Engineer: The target is a peptidase C39 domain-containing protein from Pseudomonadota: MRRHQVVIQEFDISCAAAALATLLTYQHGDPVTEREIALGLIDRPEYIENPALIRLRQGFSLLDLKRFVDGRGYEGIGFGQLTYDDLFERAPIIVPLDLHGFRHFVIFRGELGGSVLLADPAYGNRTMSRERFERAWIDFPRIGRVGFVVERRDGLIPPNRLEPTLAEFLVLR

The starting design is an 80-residue minibinder: MLSARMDPNGYIVFSDSDGNRMTFDPENDEVVEASGVDPDKIEKFAAFLFIFENGADSDDEDEFDETLRRFRRALAKRLR

Folding the sequences together gives this model.
Amino acid sequence: MRRHQVVIQEFDISCAAAALATLLTYQHGDPVTEREIALGLIDRPEYIENPALIRLRQGFSLLDLKRFVDGRGYEGIGFGQLTYDDLFERAPIIVPLDLHGFRHFVIFRGELGGSVLLADPAYGNRTMSRERFERAWIDFPRIGRVGFVVERRDGLIPPNRLEPTLAEFLVLR
Amino acid sequence: MLSARMDPNGYIVFSDSDGNRMTFDPENDEVVEASGVDPDKIEKFAAFLFIFENGADSDDEDEFDETLRRFRRALAKRLR
């Protein structure tokens, strides 16, 4: 259950690509790997001309992810000034966490009774208390808390295999 | 709430809940369209672009100032 329907990152700098692969594969039913996304991003002029730029940025940005999904026929949407309650309306949504100095992207999948369910590219599916989640959810100066979603442009409802189940909240502790 | 979308032309459309909206061409550093936004109020859109372009890293001293200058120059050019 911990690794069910979540892409686990192969490298420390690829958590954003792994999170996006999880959304496209399991929210949208569009099978794509972390590697396919990373290669598509590297094949851009700025990375072709300066491959070290990925290491200088310590990975891929949310704008990189947006450019990838927009080119694949989706609409990537970044949000700022989000509240915790906004997450319910927008789940599944990629959010940046800081866990004791380790910053990475995870997917907020849902919440039940003060317990948050995440798809974490570094760990797998996990729960944590709302209080711990809100402490970890990075609050950027001037723009507050941010998140990133992928919407379909074709008007169809995604098959969304990332909807939480009750069993996940009971088992994933 | 703030949002950023990309239109089919590759322009970034920033909007907020107060009805401010700005369409920005990141390849040419040009404001394509603006509604309800003036130079004094674009700092949050510039911060948004900066975070999205550079991730969560905190090297925002010089790079944020450069992003803000890009936006201010582009907006001033359009508004004269």
């Amino acid at each position: 259950m911990r690794r069910h329907q979540v892409v686990i990152q192969e490298f420390d700098i690829s958590c954003a690509a792994a999170a996006l692969a999880t959304l496209l594969t399991y929210q949208h039913g569009d099978p794509v790997t972390e590697r396919e996304i990373a290669l598509g991003l590297i094949d851009r002029p700025e990375y072709i001309e300066n491959p070290a730029l990925i290491r200088l940025r310590q990975g891929f940005s949310l704008l990189d992810l947006k450019r990838f999904v927009d080119g694949r026929g989706y609409e990537g949407i970044g949000f700022g000034q989000l509240t915790y309650d906004d997450l319910f309306e927008r789940a599944p949504i990629i959010v940046p966490l800081d866990l004791h100095g380790f910053r990475h992207f995870v997917i907020f999948r849902g919440e039940l009774g003060g317990s948050v369910l995440l798809a974490d590219p570094a760990y797998g599916n996990r729960t944590m208390s709302r209080e711990r989640f809100e402490r970890a959810w990075i609050d950027f100066p001037r723009i507050g808390r941010v998140g990133f979603v992928v919407e379909r442009r074709d008007g169809l409802i995604p098959p969304n295999r990332l909807e939480p189940t009750l069993a996940e909240f009971l088992v994933l502790r | 709430m703030l949002s950023a979308r990309m239109d089919p032309n590759g322009y970034i459309v920033f909007s907020d809940s107060d009805g401010n909206r700005m369409t920005f061409d990141p390849e040419n550093d040009e404001v394509v369209e603006a509604s309800g936004v003036d130079p004094d109020k674009i700092e949050k859109f510039a911060a948004f672009l900066f975070i999205f372009e550079n991730g969560a890293d905190s090297d925002d001293e010089d790079e944020f100032d450069e992003t803000l200058r890009r936006f201010r120059r582009a907006l001033a050019k359009r508004l004269r």

What does the site look like?

Analyst: The target offers a strand from E75 to G80, a helix carrying L62, L63 and K66, a loop from F140 to I143, and a patch around P96, R103, H104 and F105. Every structure and binding effect here, however plausible, is computed rather than measured.

Engineer: Does I to V at binder position 51 leave predicted binding intact?

Analyst: Yes, and it improves it. The start has no reliable placement, whereas V51, in the binder's first helix, rests against target F140 and I143. The smaller side chain may fit there more easily. This becomes the working design.

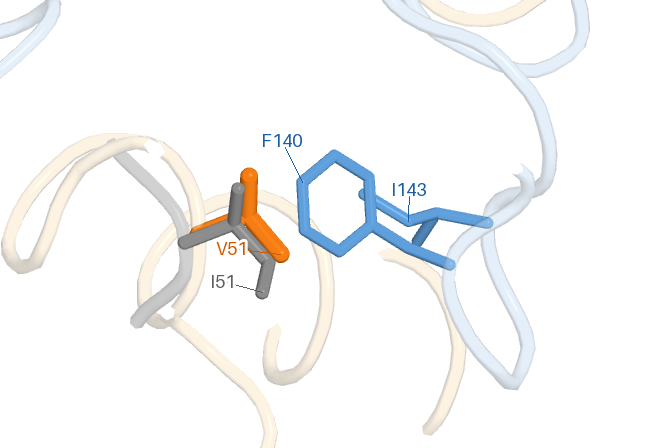
I to V at position 51 beside F140 and I143, with the old side chain gray, the new one orange and target residues blue. Dashes in these pictures mark polar contacts in a single prediction; the text counts only contacts that most of the models share.

Engineer: True or false: A to P at position 4, A to L at 56 and D to E at 59 weaken predicted binding.

Analyst: True, greatly, so we discard them. Before, A4 pairs its backbone with target G78, A56 touches R103 and F105, and D59 forms a salt bridge with R103. Afterward, no dependable pose remains. Proline, lacking a backbone NH for strand pairing, is the likeliest suspect.

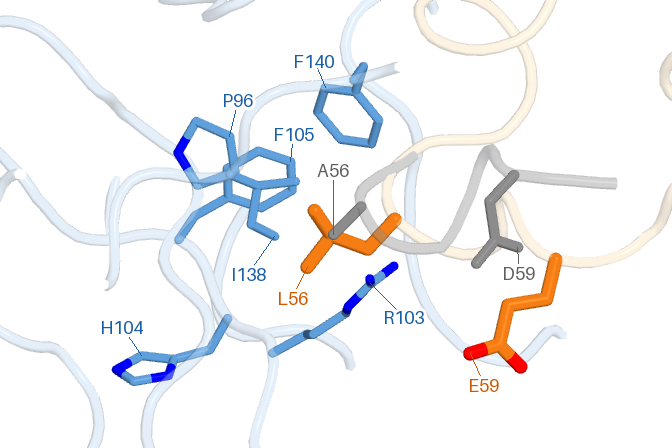
A to L at position 56 and D to E at 59, near target R103 and F105.

Engineer: With S to A at position 3, A to L at 4 and F to W at 48, is expected affinity lower?

Analyst: No, it is about the same. Position 3 still touches target F79, L4 adds K66, and W48 adds V146, while binder D59 loses its salt bridge. Gains and costs may cancel. The working design stays.

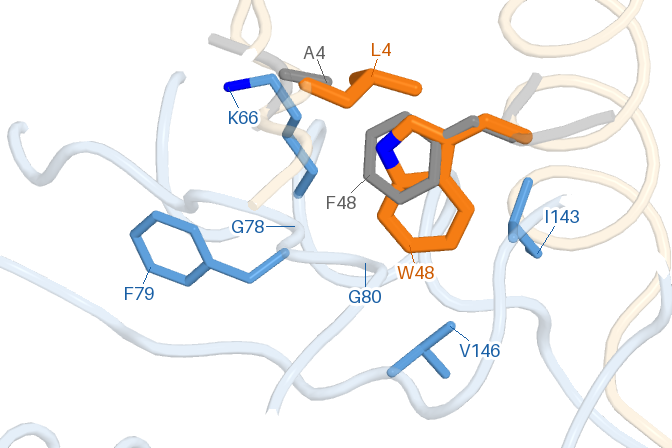
F to W at position 48 and A to L at 4, with target K66, G78, F79 and V146.

Engineer: Does modelled binding survive M to L at position 1, A to F at 47 and F to I at 52?

Analyst: It is impaired, so we drop them. At the first helix's end, F52 touches target L62, L63, K66, G78 and F148; I52 packs against only L63. L1 loses R90, F47 shifts from R142 to its neighbors, and salt bridges to R103 and R142 disappear. The blame cannot be separated.

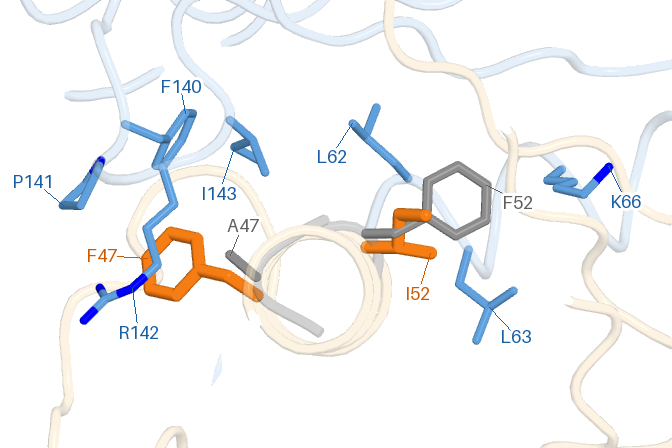
F to I at position 52 and A to F at 47, with target L62, L63, F140 and R142.

Engineer: True or false: M to V at position 1, F to L at 52 and A to S at 56 make a weaker predicted binder.

Analyst: False; binding barely shifts, and the working design stands. V1 only grazes the target, S56 loses F105, and L52 packs against just L62, though its backbone bonds to S61, L62 and L63. The ring at 52 therefore seems dispensable.

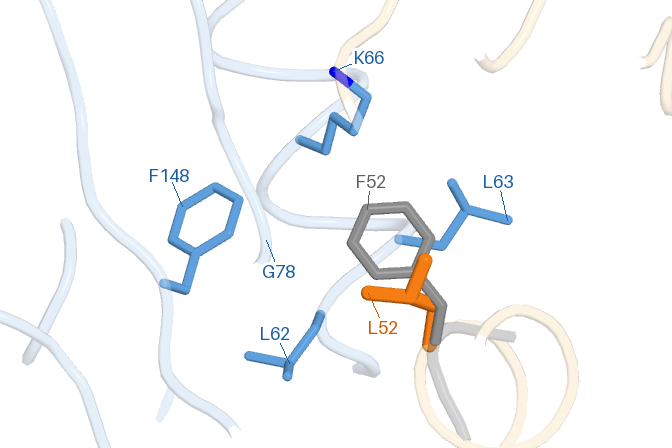
F to L at position 52, near target L62, L63 and F148.

Engineer: Is computed affinity lower with S to G at position 3 and K to G at 44?

Analyst: Yes, far lower, and neither is kept. S3 lies against target F79 and K44 skims Q81, R142 and I143, yet with the glycines the pose becomes uncertain. Their flexibility may loosen the binder's first strand and helix.

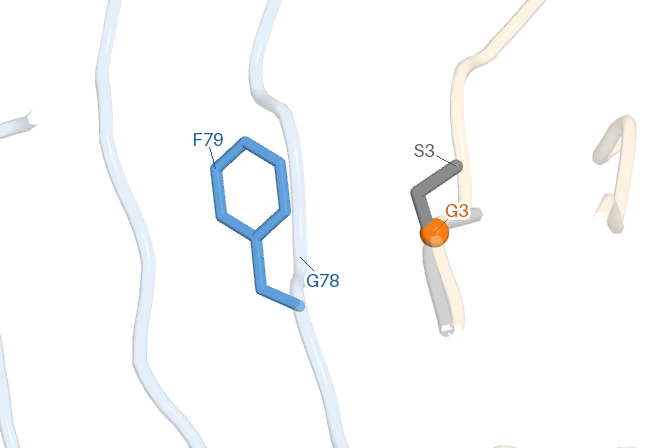
S to G at position 3, beside target G78 and F79.

Engineer: Do K to N at position 44 and N to T at 54 leave predicted binding intact?

Analyst: Yes, essentially untouched. Before and after, both sit at the fringe, 44 near target Q81 and 54 near R57 and S61. Binder D59 and E61 lose their salt bridges without evident cost. The working design is unchanged.

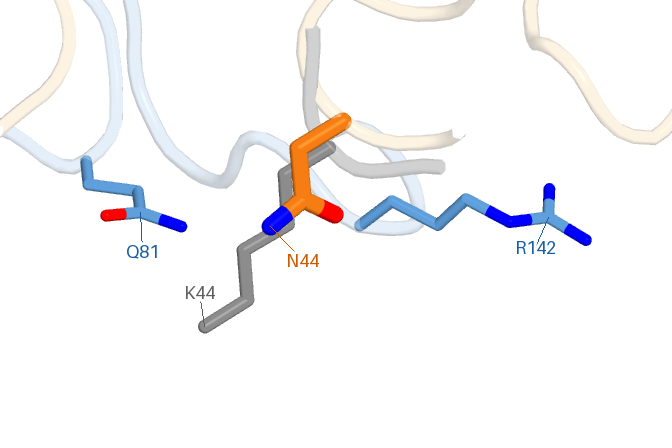
K to N at position 44, near target Q81 and R142.

Engineer: True or false: P to L at position 26, E to Q at 53 and A to L at 56 weaken modelled binding.

Analyst: False, it strengthens, giving a new working design. In a binder loop, L56 keeps alanine's contacts with target R103 and F105 and adds P96 and H104, plausibly burying more hydrophobic surface. Q53 gains a backbone bond to S61, and L26 newly brushes L63 and R67. No replacement earns sole credit.

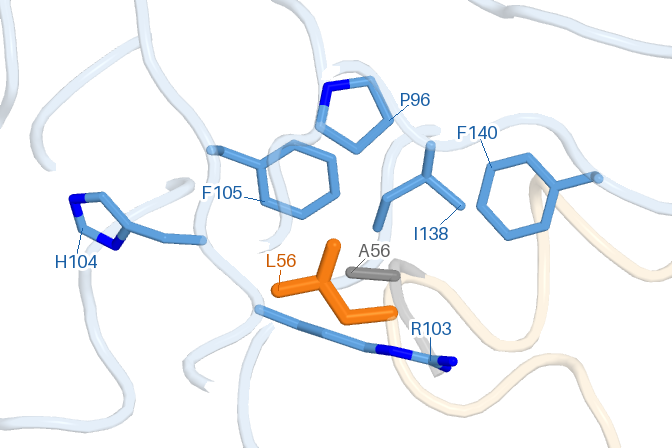
A to L at position 56, among target P96, R103, H104 and F105.

Engineer: Do Q to E at position 53 and S to G at 58 lower expected affinity?

Analyst: No, it holds about level. E53 keeps the bond to target S61 but slips off L63, and G58 mostly lets go of F140. Neither contact looks essential, and we keep the working design.

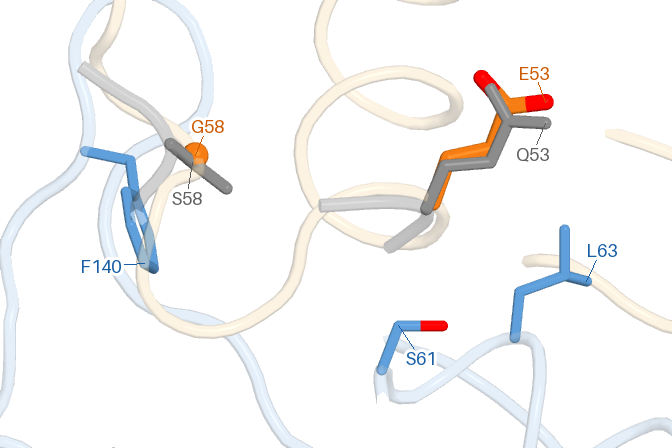
Q to E at position 53 and S to G at 58, with target S61, L63 and F140.

Engineer: Is predicted binding intact after R to Q at position 5 and F to V at 48?

Analyst: No, it is impaired, so both go. On the binder's strand, Q5 trades a salt bridge with target E75 for a hydrogen bond. In the helix, V48 still touches I143 but cannot reach G78 and F79. Either loss could matter.

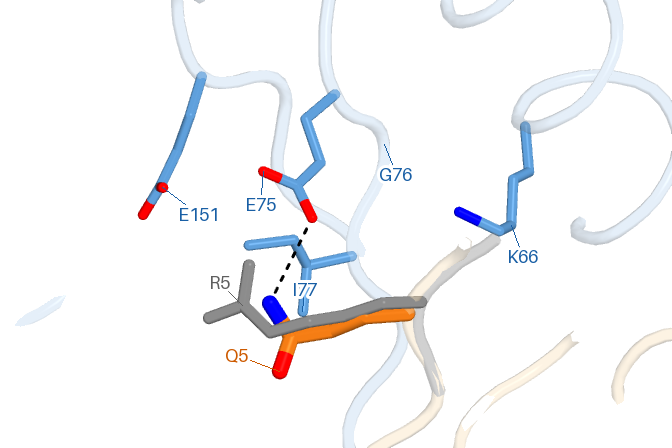
R to Q at position 5, near target E75 and I77.

Engineer: True or false: L to Y at position 26, F to I at 48 and E to D at 61 weaken computed binding.

Analyst: True, so none is retained. Y26 settles onto target L63, but I48 loses G78 and the shorter D61 loses the R142 salt bridge. Both steps that shrink F48 fare worse, suggesting that position needs bulk.

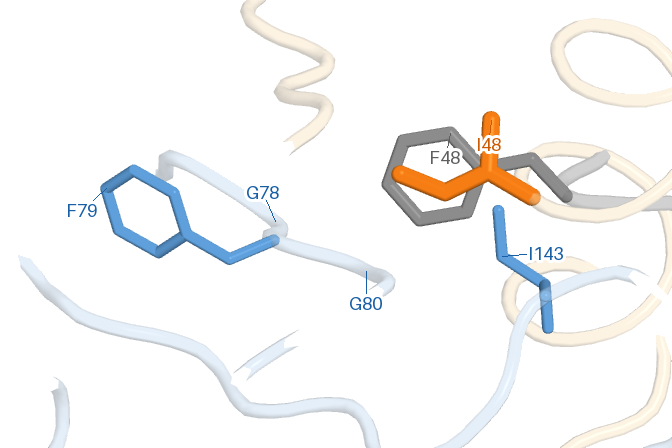
F to I at position 48, with target G78, F79 and I143.

Engineer: Does Q to E at position 53, alone, retain less predicted affinity?

Analyst: No, about the same, and Q53 stays. The residue still touches target L63, while its backbone bond moves from S61 to R57. This suggests the earlier gain owes more to L56 or L26 than to Q53.

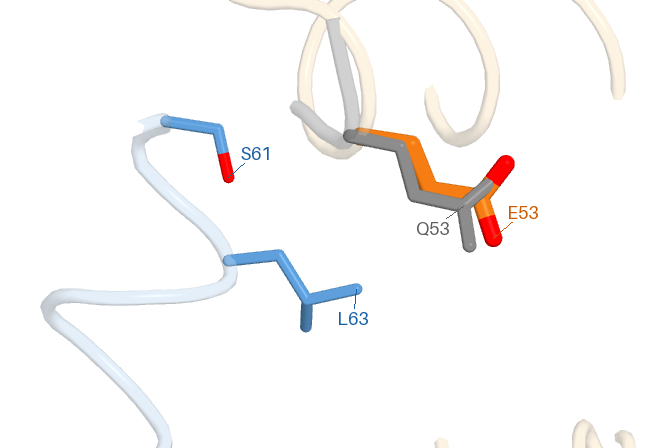
Q to E at position 53, beside target S61 and L63.

Engineer: Do A to L at position 4 and Q to K at 53 leave modelled binding intact?

Analyst: Yes, and they improve it greatly, becoming part of the working design. L4 preserves the pairing with target G78 and adds packing against K66, whose long hydrocarbon stem can suit leucine. K53 makes the same contacts as glutamine. Binder F48 gains G80, while S58 leaves F140.

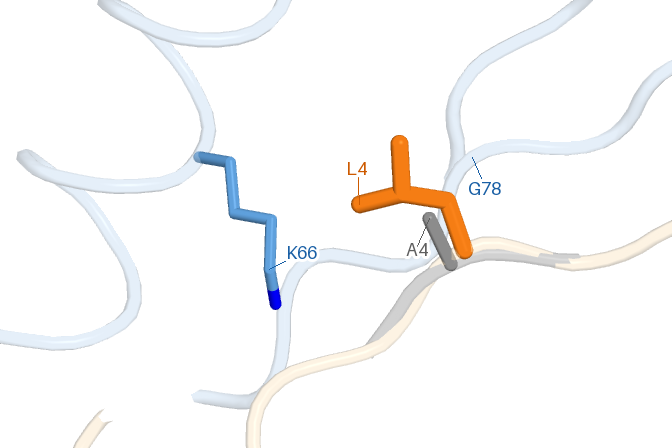
A to L at position 4, with target K66 and G78.

Engineer: True or false: S to K at position 3 weakens predicted binding.

Analyst: False; it hardly moves, and S3 stays. Lysine lies against target F79, as serine and alanine do, so side-chain length seems unimportant here.

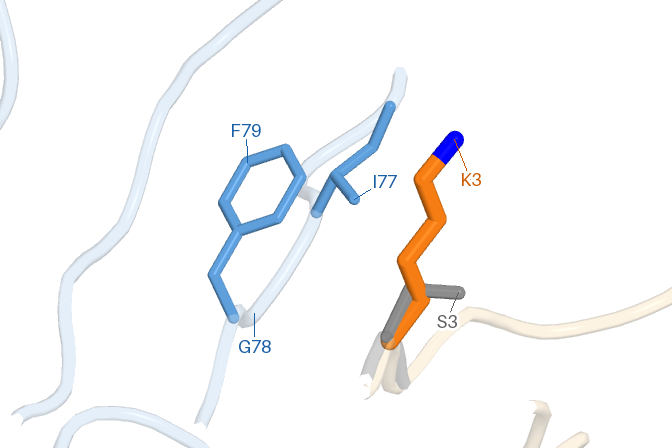
S to K at position 3, beside target F79.

Engineer: Does K to Q at position 53 lower computed affinity?

Analyst: No, it is about equal, with the same target S61 and L63 contacts, so K53 remains. That points to L4 as the source of the large gain. Its earlier neutral showing may reflect different accompanying residues.

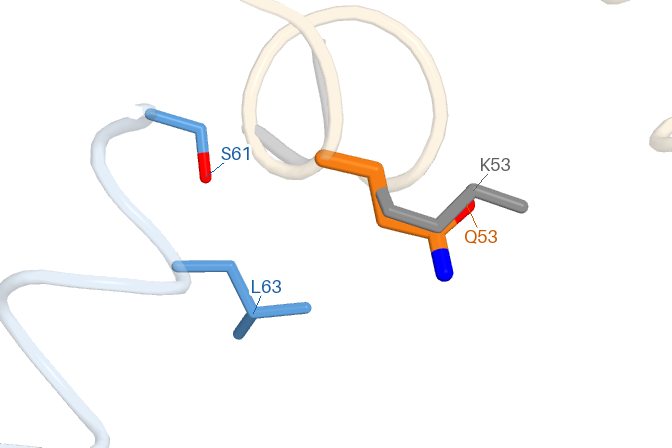
K to Q at position 53, with target S61 and L63.

Engineer: Does predicted binding withstand K to R at position 44, L to H at 56 and F to M at 64?

Analyst: No, it falls sharply, and we reject them. R44 remains peripheral, and M64 still touches target R142. H56 adds hydrogen bonds to the Q58 and R103 backbones but loses P96. A polar ring may suit this patch poorly, though it is not tested alone.

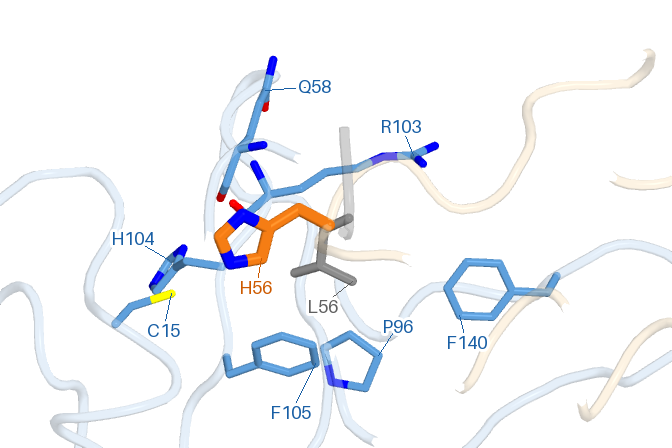
L to H at position 56, with target Q58, P96, R103 and F105.

Engineer: True or false: R to E at position 5 and L to I at 56 weaken expected binding.

Analyst: True, so neither is adopted. I56 keeps leucine's contacts, while E5 replaces the salt bridge with a negative charge beside target E75. Repulsion is the likelier cause.

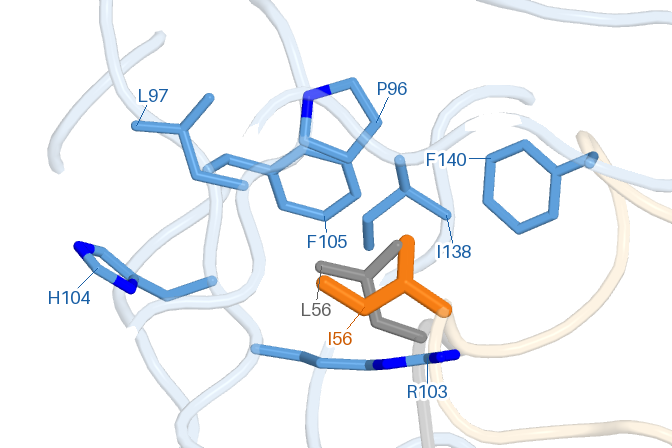
L to I at position 56, among target P96, R103, H104 and F105.

Engineer: Which design is best overall?

Analyst: The one carrying L4, L26, V51, K53 and L56, with a confidently modelled interface and far better predicted binding than the start: MLSLRMDPNGYIVFSDSDGNRMTFDLENDEVVEASGVDPDKIEKFAAFLFVFKNGLDSDDEDEFDETLRRFRRALAKRLR

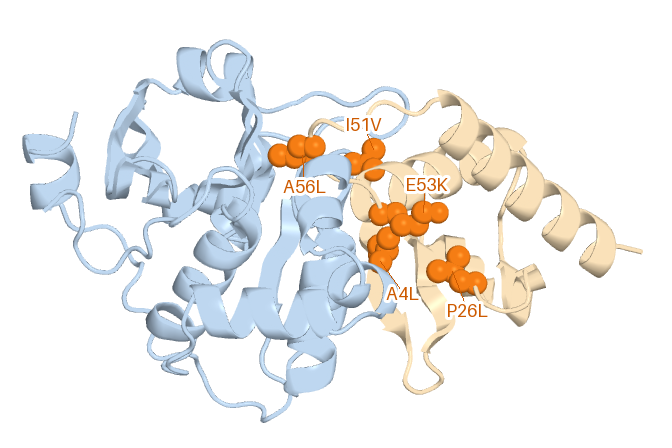
The final complex, with the target pale blue, the binder pale orange and side chains that differ from the start as orange spheres.

Engineer: What does this target want from a binder?

Analyst: The predictions favor a strand whose L2 and L4 backbones pair with target G80 and G78, with leucine at 4 against K66 and a positive residue at 5 facing E75. In the helix, they favor a bulky aromatic at 48 over G78 and F79, valine at 51 against F140, and phenylalanine or leucine at 52, its backbone bonded to L62 and L63. At 56, they favor leucine against P96 and F105. Positions 3 and 53 tolerate several side chains.

Judging from grouped replacements, avoid proline at 4, glycine at 3 and 44, a negative charge at 5, smaller side chains at 48, and histidine at 56.